Editing a minibinder against a bacterial putative acetyltransferase

The target was a putative acetyltransferase from bacteria, with the sequence: MTIEKTIANPASIDRATAEDAPRLFEVWEASVRATHDFLSEEAIATLVPLVRELLGTFTPLYCLRDAAGAPYAFIGVADGNIEMLFVHPARRGTGAGRTLTAFAIGTLGATKVDVNEQNGQAAGFYARMGFRQAGRSERDPFGHPYPILHLELP

The starting minibinder had the sequence: MTPEEILILLRLIRGVLERRDETGEDEVDVDEIKEELMEENEDEDPELYREVAKQLKKELKKLGKSAKKIRKYLEKLTRKLAKIIERMPGMQ

Computed backbone of the complex, before any changes:
């Protein structure tokens, strides 16, 4: 089936390369700063070097690109689990998160996602995509007191 | 692990992967990578580099000299660490 280019087309999802890493970092940073009420500048500064290193080593990442070819949203899936999903705040409300999540489910075989219990916006998003709570951990994988909801597709 | 220890671990893992790609050799000298990183980051705590490198060497010894097992371990660790950055509000 040929897909027309006159509409923002979800089928133009492709794999990020190492050259995309600086732009993926910009997408992450813009997304995080758009929710500034939740994070201090100190908290963001602590995450910056970790995110830079992670985006350089974690593969595969899939992204949506603007007309200039620059990523504006990306998703990472491993072992059937959605590990990360970020959308540039300038592109929120355009369906980017839904498009990437549907791709993860339908093409990459994703069936699970873990969300921080305190992140109600993310929990609500995945609930609308059909995920349901299948479990809960009181602590994150490193033992810190950040409860995790384990969401699964039926 | 602290954020600083995690950062050093990620840098060491990247160094291991890069060294393996460059040389084609199964075995990677973690101490050489550590020394290079310590030279590149002179204002950071060298004792943390030594501690994290020691832990990584112990893990790599348990995996033996198999390039496949070492690469798999590093990929699993990298994916596990990705969950840290997703914990923060607004990351979805």
């Amino acid at each position: 089936m040929t897909i027309e280019k006159t509409i923002a087309n979800p089928a133009s999802i492709d794999r990020a390369t190492a050259e995309d890493a600086p732009r993926l970092f910009e997408v992450w940073e813009a997304s995080v700063r758009a929710t500034h009420d939740f994070l201090s500048e100190e908290a963001i500064a602590t995450l910056v070097p970790l995110v830079r290193e992670l985006l350089g080593t974690f593969t595969p990442l899939y992204c949506l690109r603007d007309a200039a070819g620059a990523p504006y949203a990306f998703i990472g899936v491993a072992d059937g689990n959605i590990e990360m999903l970020f959308v540039h705040p300038a592109r929120r409300g355009t369906g980017a998160g839904r498009t990437l999540t549907a791709f993860a489910i339908g093409t990459l075989g994703a069936t699970k996602v873990d969300v921080n219990e305190q992140n109600g916006q993310a929990a609500g998003f995945y609930a609308r995509m059909g995920f349901r709570q299948a479990g809960r951990s009181e602590r994150d994988p490193f033992g810190h007191p950040y409860p995790i909801l384990h969401l699964e597709l039926p | 692990m602290t954020p600083e220890e995690i950062l050093i671990l990620l840098r060491l893992i990247r160094g291991v992967l890069e060294r393996r790609d460059e040389t084609g050799e199964d075995e990677v000298d973690v101490d050489e990578i550590k020394e290079e990183l310590m030279e590149e980051n002179e204002d950071e705590d060298p004792e943390l580099y030594r501690e994290v490198a020691k832990q990584l060497k112990k893990e790599l010894k348990k995996l033996g000299k198999s390039a496949k097992k070492i690469r798999k371990y590093l990929e699993k660790l990298t994916r596990k660490l990705a969950k840290i950055i997703e914990r923060m509000p607004g990351m979805q």

All structures and effects on binding described here were computed, and none was measured.

The first design made the edit L7→F in binder helix 1, where the leucine lay against the target's P49, L50 and E53. Predicted affinity decreased. The complex could no longer be modelled reliably, so there were no new contacts to inspect, though the ring may have been too bulky for the space the leucine filled.

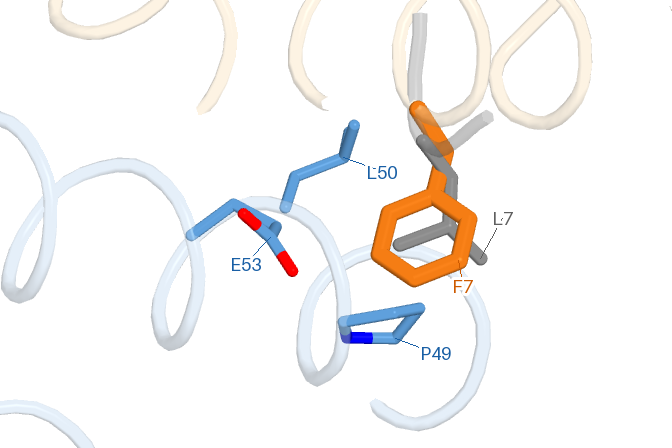
L7→F beside target P49, L50 and E53, with the old side chain in gray, the new one in orange and the target's residues in blue. Only one of the repeated predictions is pictured each time, with dashes for its possible hydrogen bonds; the text follows the consensus of the predictions, so the two can differ.

R14→G, again made on the starting sequence, removed a helix 1 arginine that formed a salt bridge with target E53, hydrogen-bonded to its backbone and touched G56. The edit was predicted to diminish binding, and it left the binder's placement uncertain. Glycine gives up all of those side-chain interactions and also tends to loosen a helix, and either could have mattered.

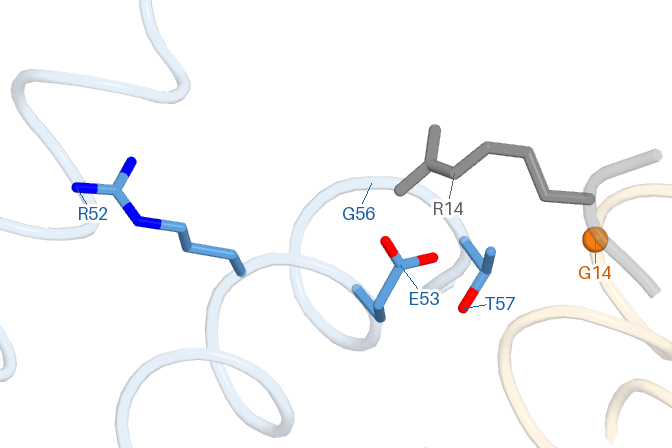
R14→G near target E53, G56 and T57.

The next design combined R14→M, replacing the same partner of target E53, with R87→Y in helix 4, where the arginine only grazed target N116 and D140. The pair was computed to be unfavorable, and no dependable binding mode emerged. Losing the charge beside E53 was a plausible cause, but the two edits could not be separated.

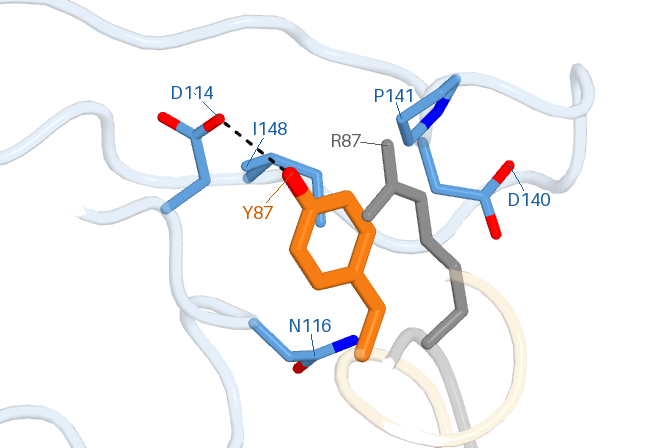
R87→Y among target D114, N116, D140, P141 and I148.

R14→Y then put an aromatic ring in place of the arginine that paired with target E53. This design was inferior by the score, and its position on the target was unresolved. Tyrosine offers bulk and a hydrogen-bond donor, so the result suggested that arginine's charge or flexible reach was what counted.

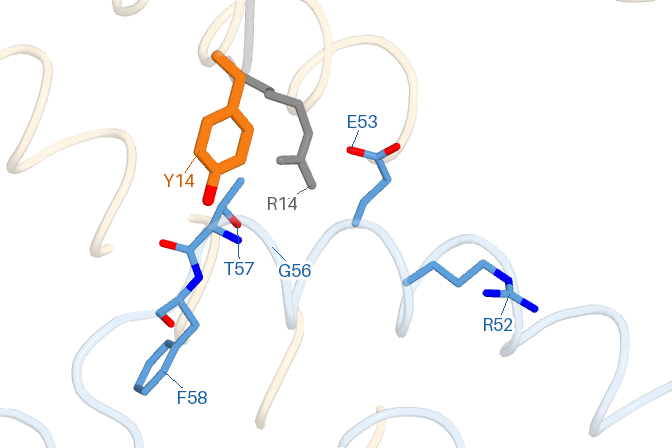
R14→Y, laid onto the earlier design's pose, near target E53, G56 and T57.

One turn back along the helix, L10→R replaced a leucine that rested on target E53. Predicted affinity was about the same, and the starting sequence remained the working design. The new arginine formed a salt bridge with E53 and a hydrogen bond to target T57. Binder R11 also paired with E53, while R14 lost its bonds to that residue, so the glutamate seemed simply to have traded partners.

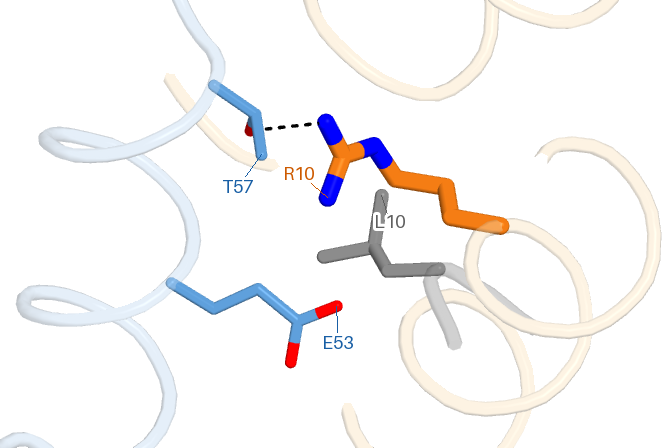
L10→R with target E53 and T57, the old binder laid onto the new pose.

In helix 4, T78→E changed a threonine that sat against target L54 and T57. The edit was computed to be neutral. The glutamate kept both contacts and added a hydrogen bond to T57, which may have done no more than repay the cost of drawing a charged group partly out of water.

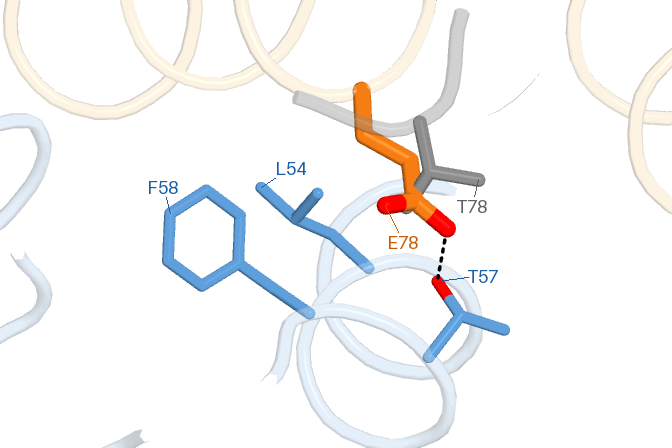
T78→E beside target L54, T57 and F58.

K80→T shortened a helix 4 lysine that leaned on target F142. By the score, this design was level with the working design, and it was not kept. Its modelled arrangement was too uncertain for contacts to explain the result.

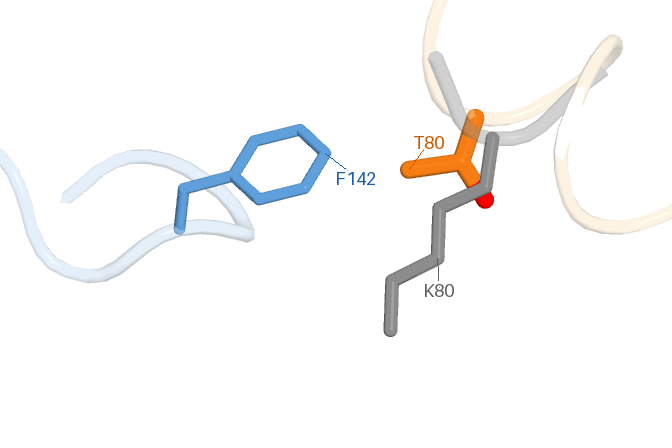
K80→T, laid onto the earlier design's pose, near target F142.

Next door, R79→Q exchanged the arginine that formed a salt bridge with target D79 for a shorter, neutral side chain. Predicted affinity increased greatly, and this became the working design. The glutamine hardly reached D79, but the binder as a whole shifted. Its P3 met target F142, its I84 met P141, and its I85 moved from V51 to L50. Meanwhile binder K83 lost its salt bridge to target D114, and binder M88 left target L39. The long arginine may have held the binder in a poorer position, although the exchange of contacts did not by itself account for so large a gain.

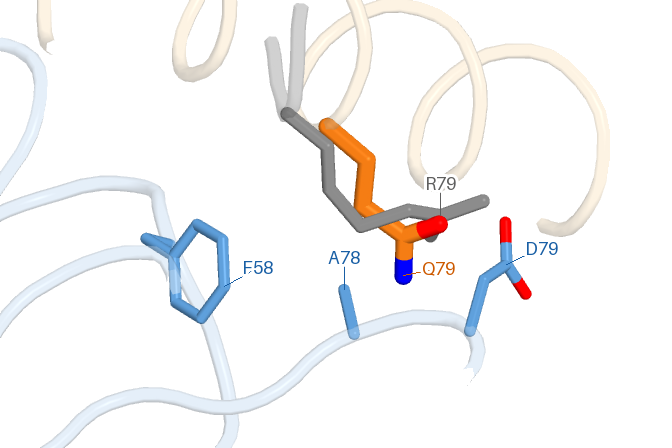
R79→Q beside target F58, A78 and D79.

On that background, E86→F replaced a helix 4 glutamate that pressed against the target's E83, with their negative charges close together. The edit was predicted to boost binding and was carried forward. The ring settled among the target's V51, L54, M84 and F86. Binder Q79 also gained contact with target F58, and binder R87 with target D114, while the binder's tail gave up contacts with target W28, H36 and V51. The edit probably both relieved a repulsion and covered a hydrophobic patch.

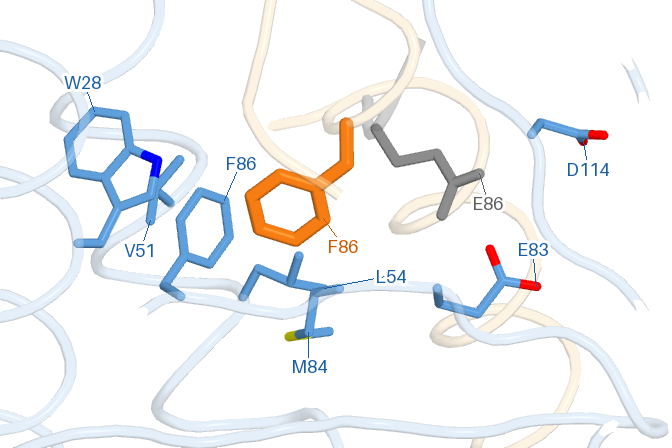
Binder E86→F among target V51, L54, E83, M84 and F86.

The following design enlarged that ring in its hydrophobic patch with F86→W and added Q92→I at the binder's last residue, which had hydrogen-bonded to the backbone of target E83. Together they were expected to reduce affinity. The tryptophan touched target L54, E83 and M84 but no longer V51 or F86, and the isoleucine lay against target D114, V115, N116 and I148. Binder T78 and Q79 also came away from target F58. An oversized ring, the lost hydrogen bond or both could have been responsible.

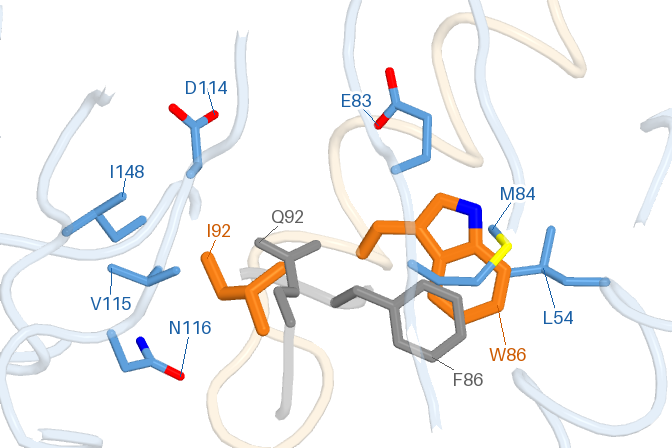
F86→W and Q92→I with target L54, E83, M84, D114, N116 and I148.

M88→V and M91→W were made together in the tail, where M88 touched target L47 and F142, and M91 touched target H36 and F86 and made a backbone hydrogen bond to H36. Predicted affinity was essentially unchanged. The valine lay on target D140, P141 and F142, and the tryptophan on T46, L50 and F142. The loop appeared to have exchanged one set of contacts for another of similar worth.

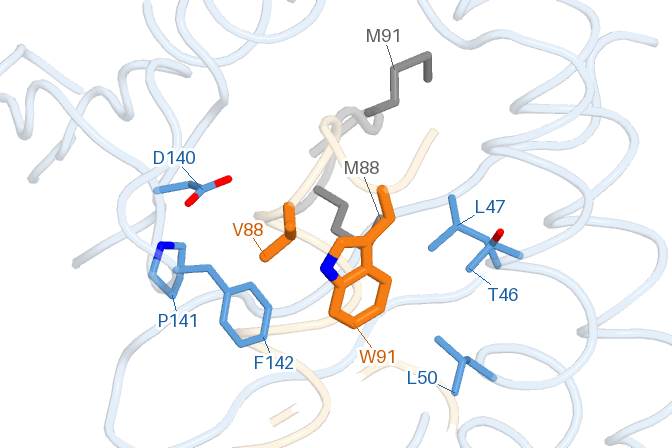
M88→V and M91→W with target T46, L50, P141 and F142, the old binder laid onto the new pose.

Another design joined I85→M, at a helix 4 residue seated on target L50 and L54, with M91→E, at the methionine beside target H36 and F86. This combination was predicted to diminish binding. M85 kept the isoleucine's contacts and added target V51, whereas E91 left its site for target Y146. A charge may have been unwelcome in the methionine's place, or a flexible side chain at 85 may have cost more than it gained. Neither edit was tried alone.

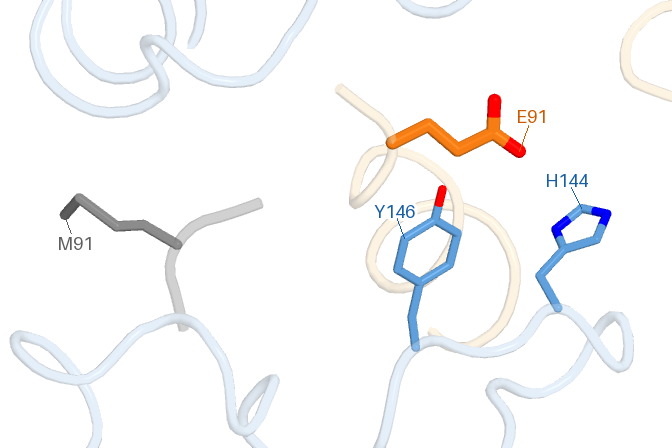
M91→E near target H144 and Y146, the old binder laid onto the new pose.

Back in helix 1, L17→R altered a leucine that had no consistent contact with the target. The edit was expected to leave affinity much as it was. The arginine reached target T57 and hydrogen-bonded to its backbone, and binder L10 also met T57, but binder Q79 lost target F58. A hydrogen bond at the rim competes with water, which may be why this one added little.

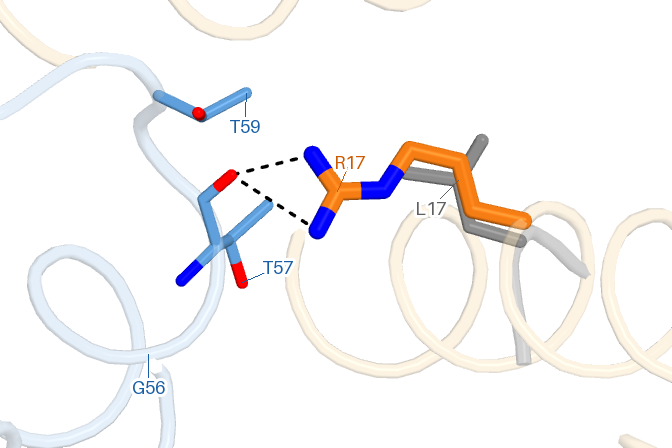
L17→R beside target G56, T57 and T59.

R14→L returned to the arginine that, in the working design, still lay against target E53 and formed a salt bridge with it. The edit was computed to be unfavorable. The leucine touched only target T57, and among other rearrangements binder I6 and L10 lost target L50 and L54, respectively, and binder K76 lost its salt bridge to target D79. Like the earlier replacements of R14, this pointed to a need for positive charge near E53.

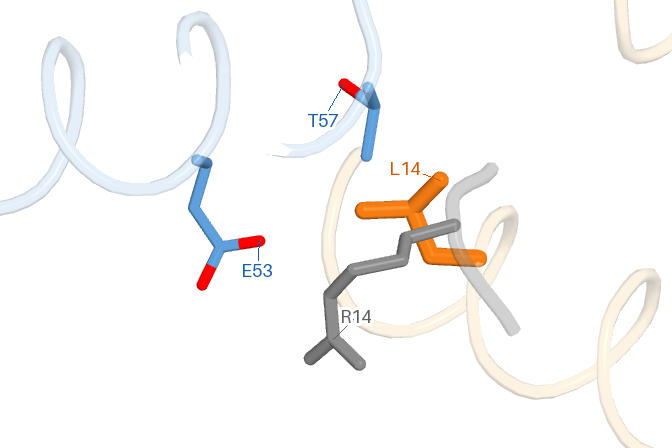
R14→L beside target E53 and T57.

P3→F and P89→H changed prolines at opposite ends of the binder. The first rested on target T46 and F142, and the second only brushed target H36, F38, L39, L47 and N116. The design was neither superior nor inferior by the score. F3 kept the same partners, while H89 touched target A43 and Y146 and made a backbone hydrogen bond to D140. The contacts did not explain why these additions brought no gain.

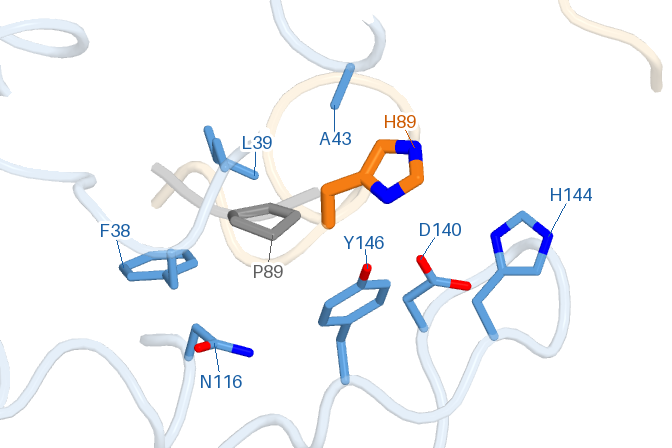
P89→H among target L39, A43, D140 and Y146.

M91→L, made alone, put a branched hydrophobic side chain in place of the methionine next to target H36 and F86. Predicted affinity held steady. The leucine touched target L47 instead, and the backbone hydrogen bond to H36 was gone, which again suggested that the tail had several comparable ways to lie.

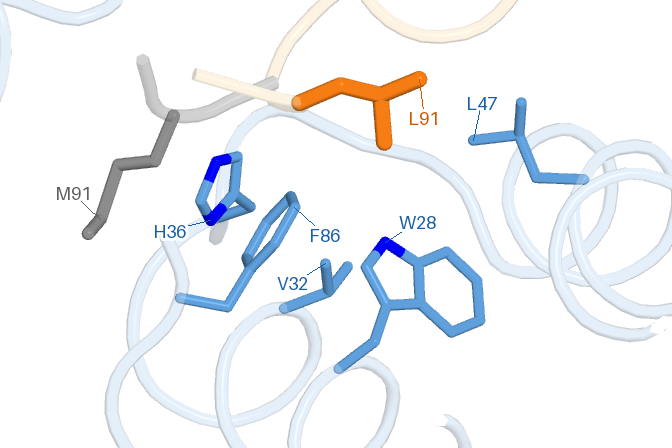
M91→L with target W28, V32, H36, L47 and F86, the old binder laid onto the new pose.

R87→H and P89→Y were then made together. The arginine had formed a salt bridge with target D114 and touched P141 and I148, while the proline had only glancing contacts, including target L39 and L47. The pair was expected to enhance affinity and entered the working design. The histidine lost the salt bridge but kept those neighbors, added target V115 and N116, and hydrogen-bonded to N116. The tyrosine lay across target L39, A43 and L47. In helix 1, binder L10 gained target T57 and binder R14 gained a hydrogen bond to the backbone of target G56, while in helix 4 Q79 lost target F58. Closer packing at either edited site could have produced the improvement.

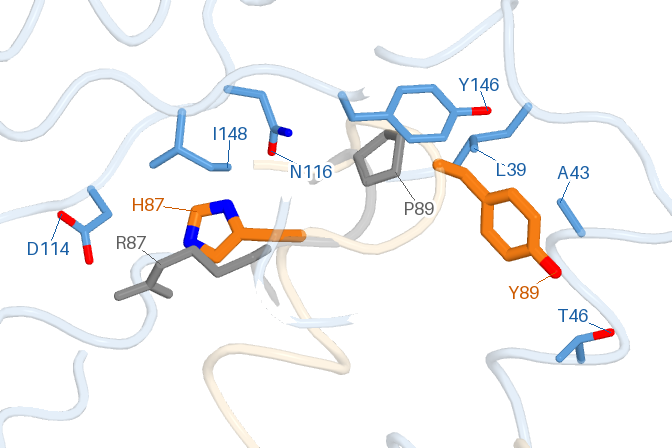
R87→H and P89→Y with target L39, A43, D114, N116 and I148.

That design, carrying R79→Q, E86→F, R87→H and P89→Y, was the best overall, with a confidently modelled interface and a predicted affinity far above that of the start. Its sequence was: MTPEEILILLRLIRGVLERRDETGEDEVDVDEIKEELMEENEDEDPELYREVAKQLKKELKKLGKSAKKIRKYLEKLTQKLAKIIFHMYGMQ

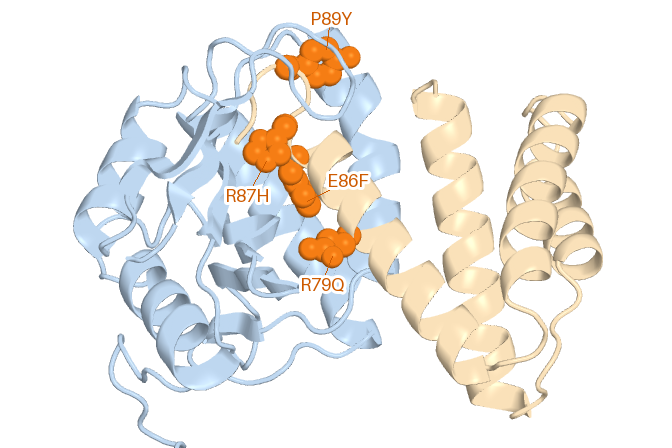
The whole final complex, with the target in pale blue, the binder in pale orange and the side chains that differ from the start as orange spheres.

Overall, the predictions favored a binder that covered the target's hydrophobic surface around L50, V51 and L54, using I6 and L10 from helix 1 and A82, I85 and F86 from helix 4, while P3, I6, I84 and M88 gathered around target F142. Helix 1 did best with leucine at 7 and with arginine at 14 to pair with target E53. On helix 4, the predictions favored neutral glutamine over arginine at 79, even at the price of a salt bridge, and in the final model that glutamine hydrogen-bonded to target E83 and the backbone of A78. They also favored phenylalanine at 86 and, as a pair, a hydrogen-bonding histidine at 87 beside target N116 and a tyrosine at 89 against target L39, A43 and L47.

The predictions argued against phenylalanine at binder position 7, an uncharged residue at 14 and a negative charge at 86 beside target E83. They also disfavored tryptophan at 86 combined with isoleucine at 92, and methionine at 85 combined with glutamate at 91. Extra polar contacts to target T57 from positions 10, 17 or 78, and hydrophobic swaps at 88 and 91, were tolerated but brought no predicted gain.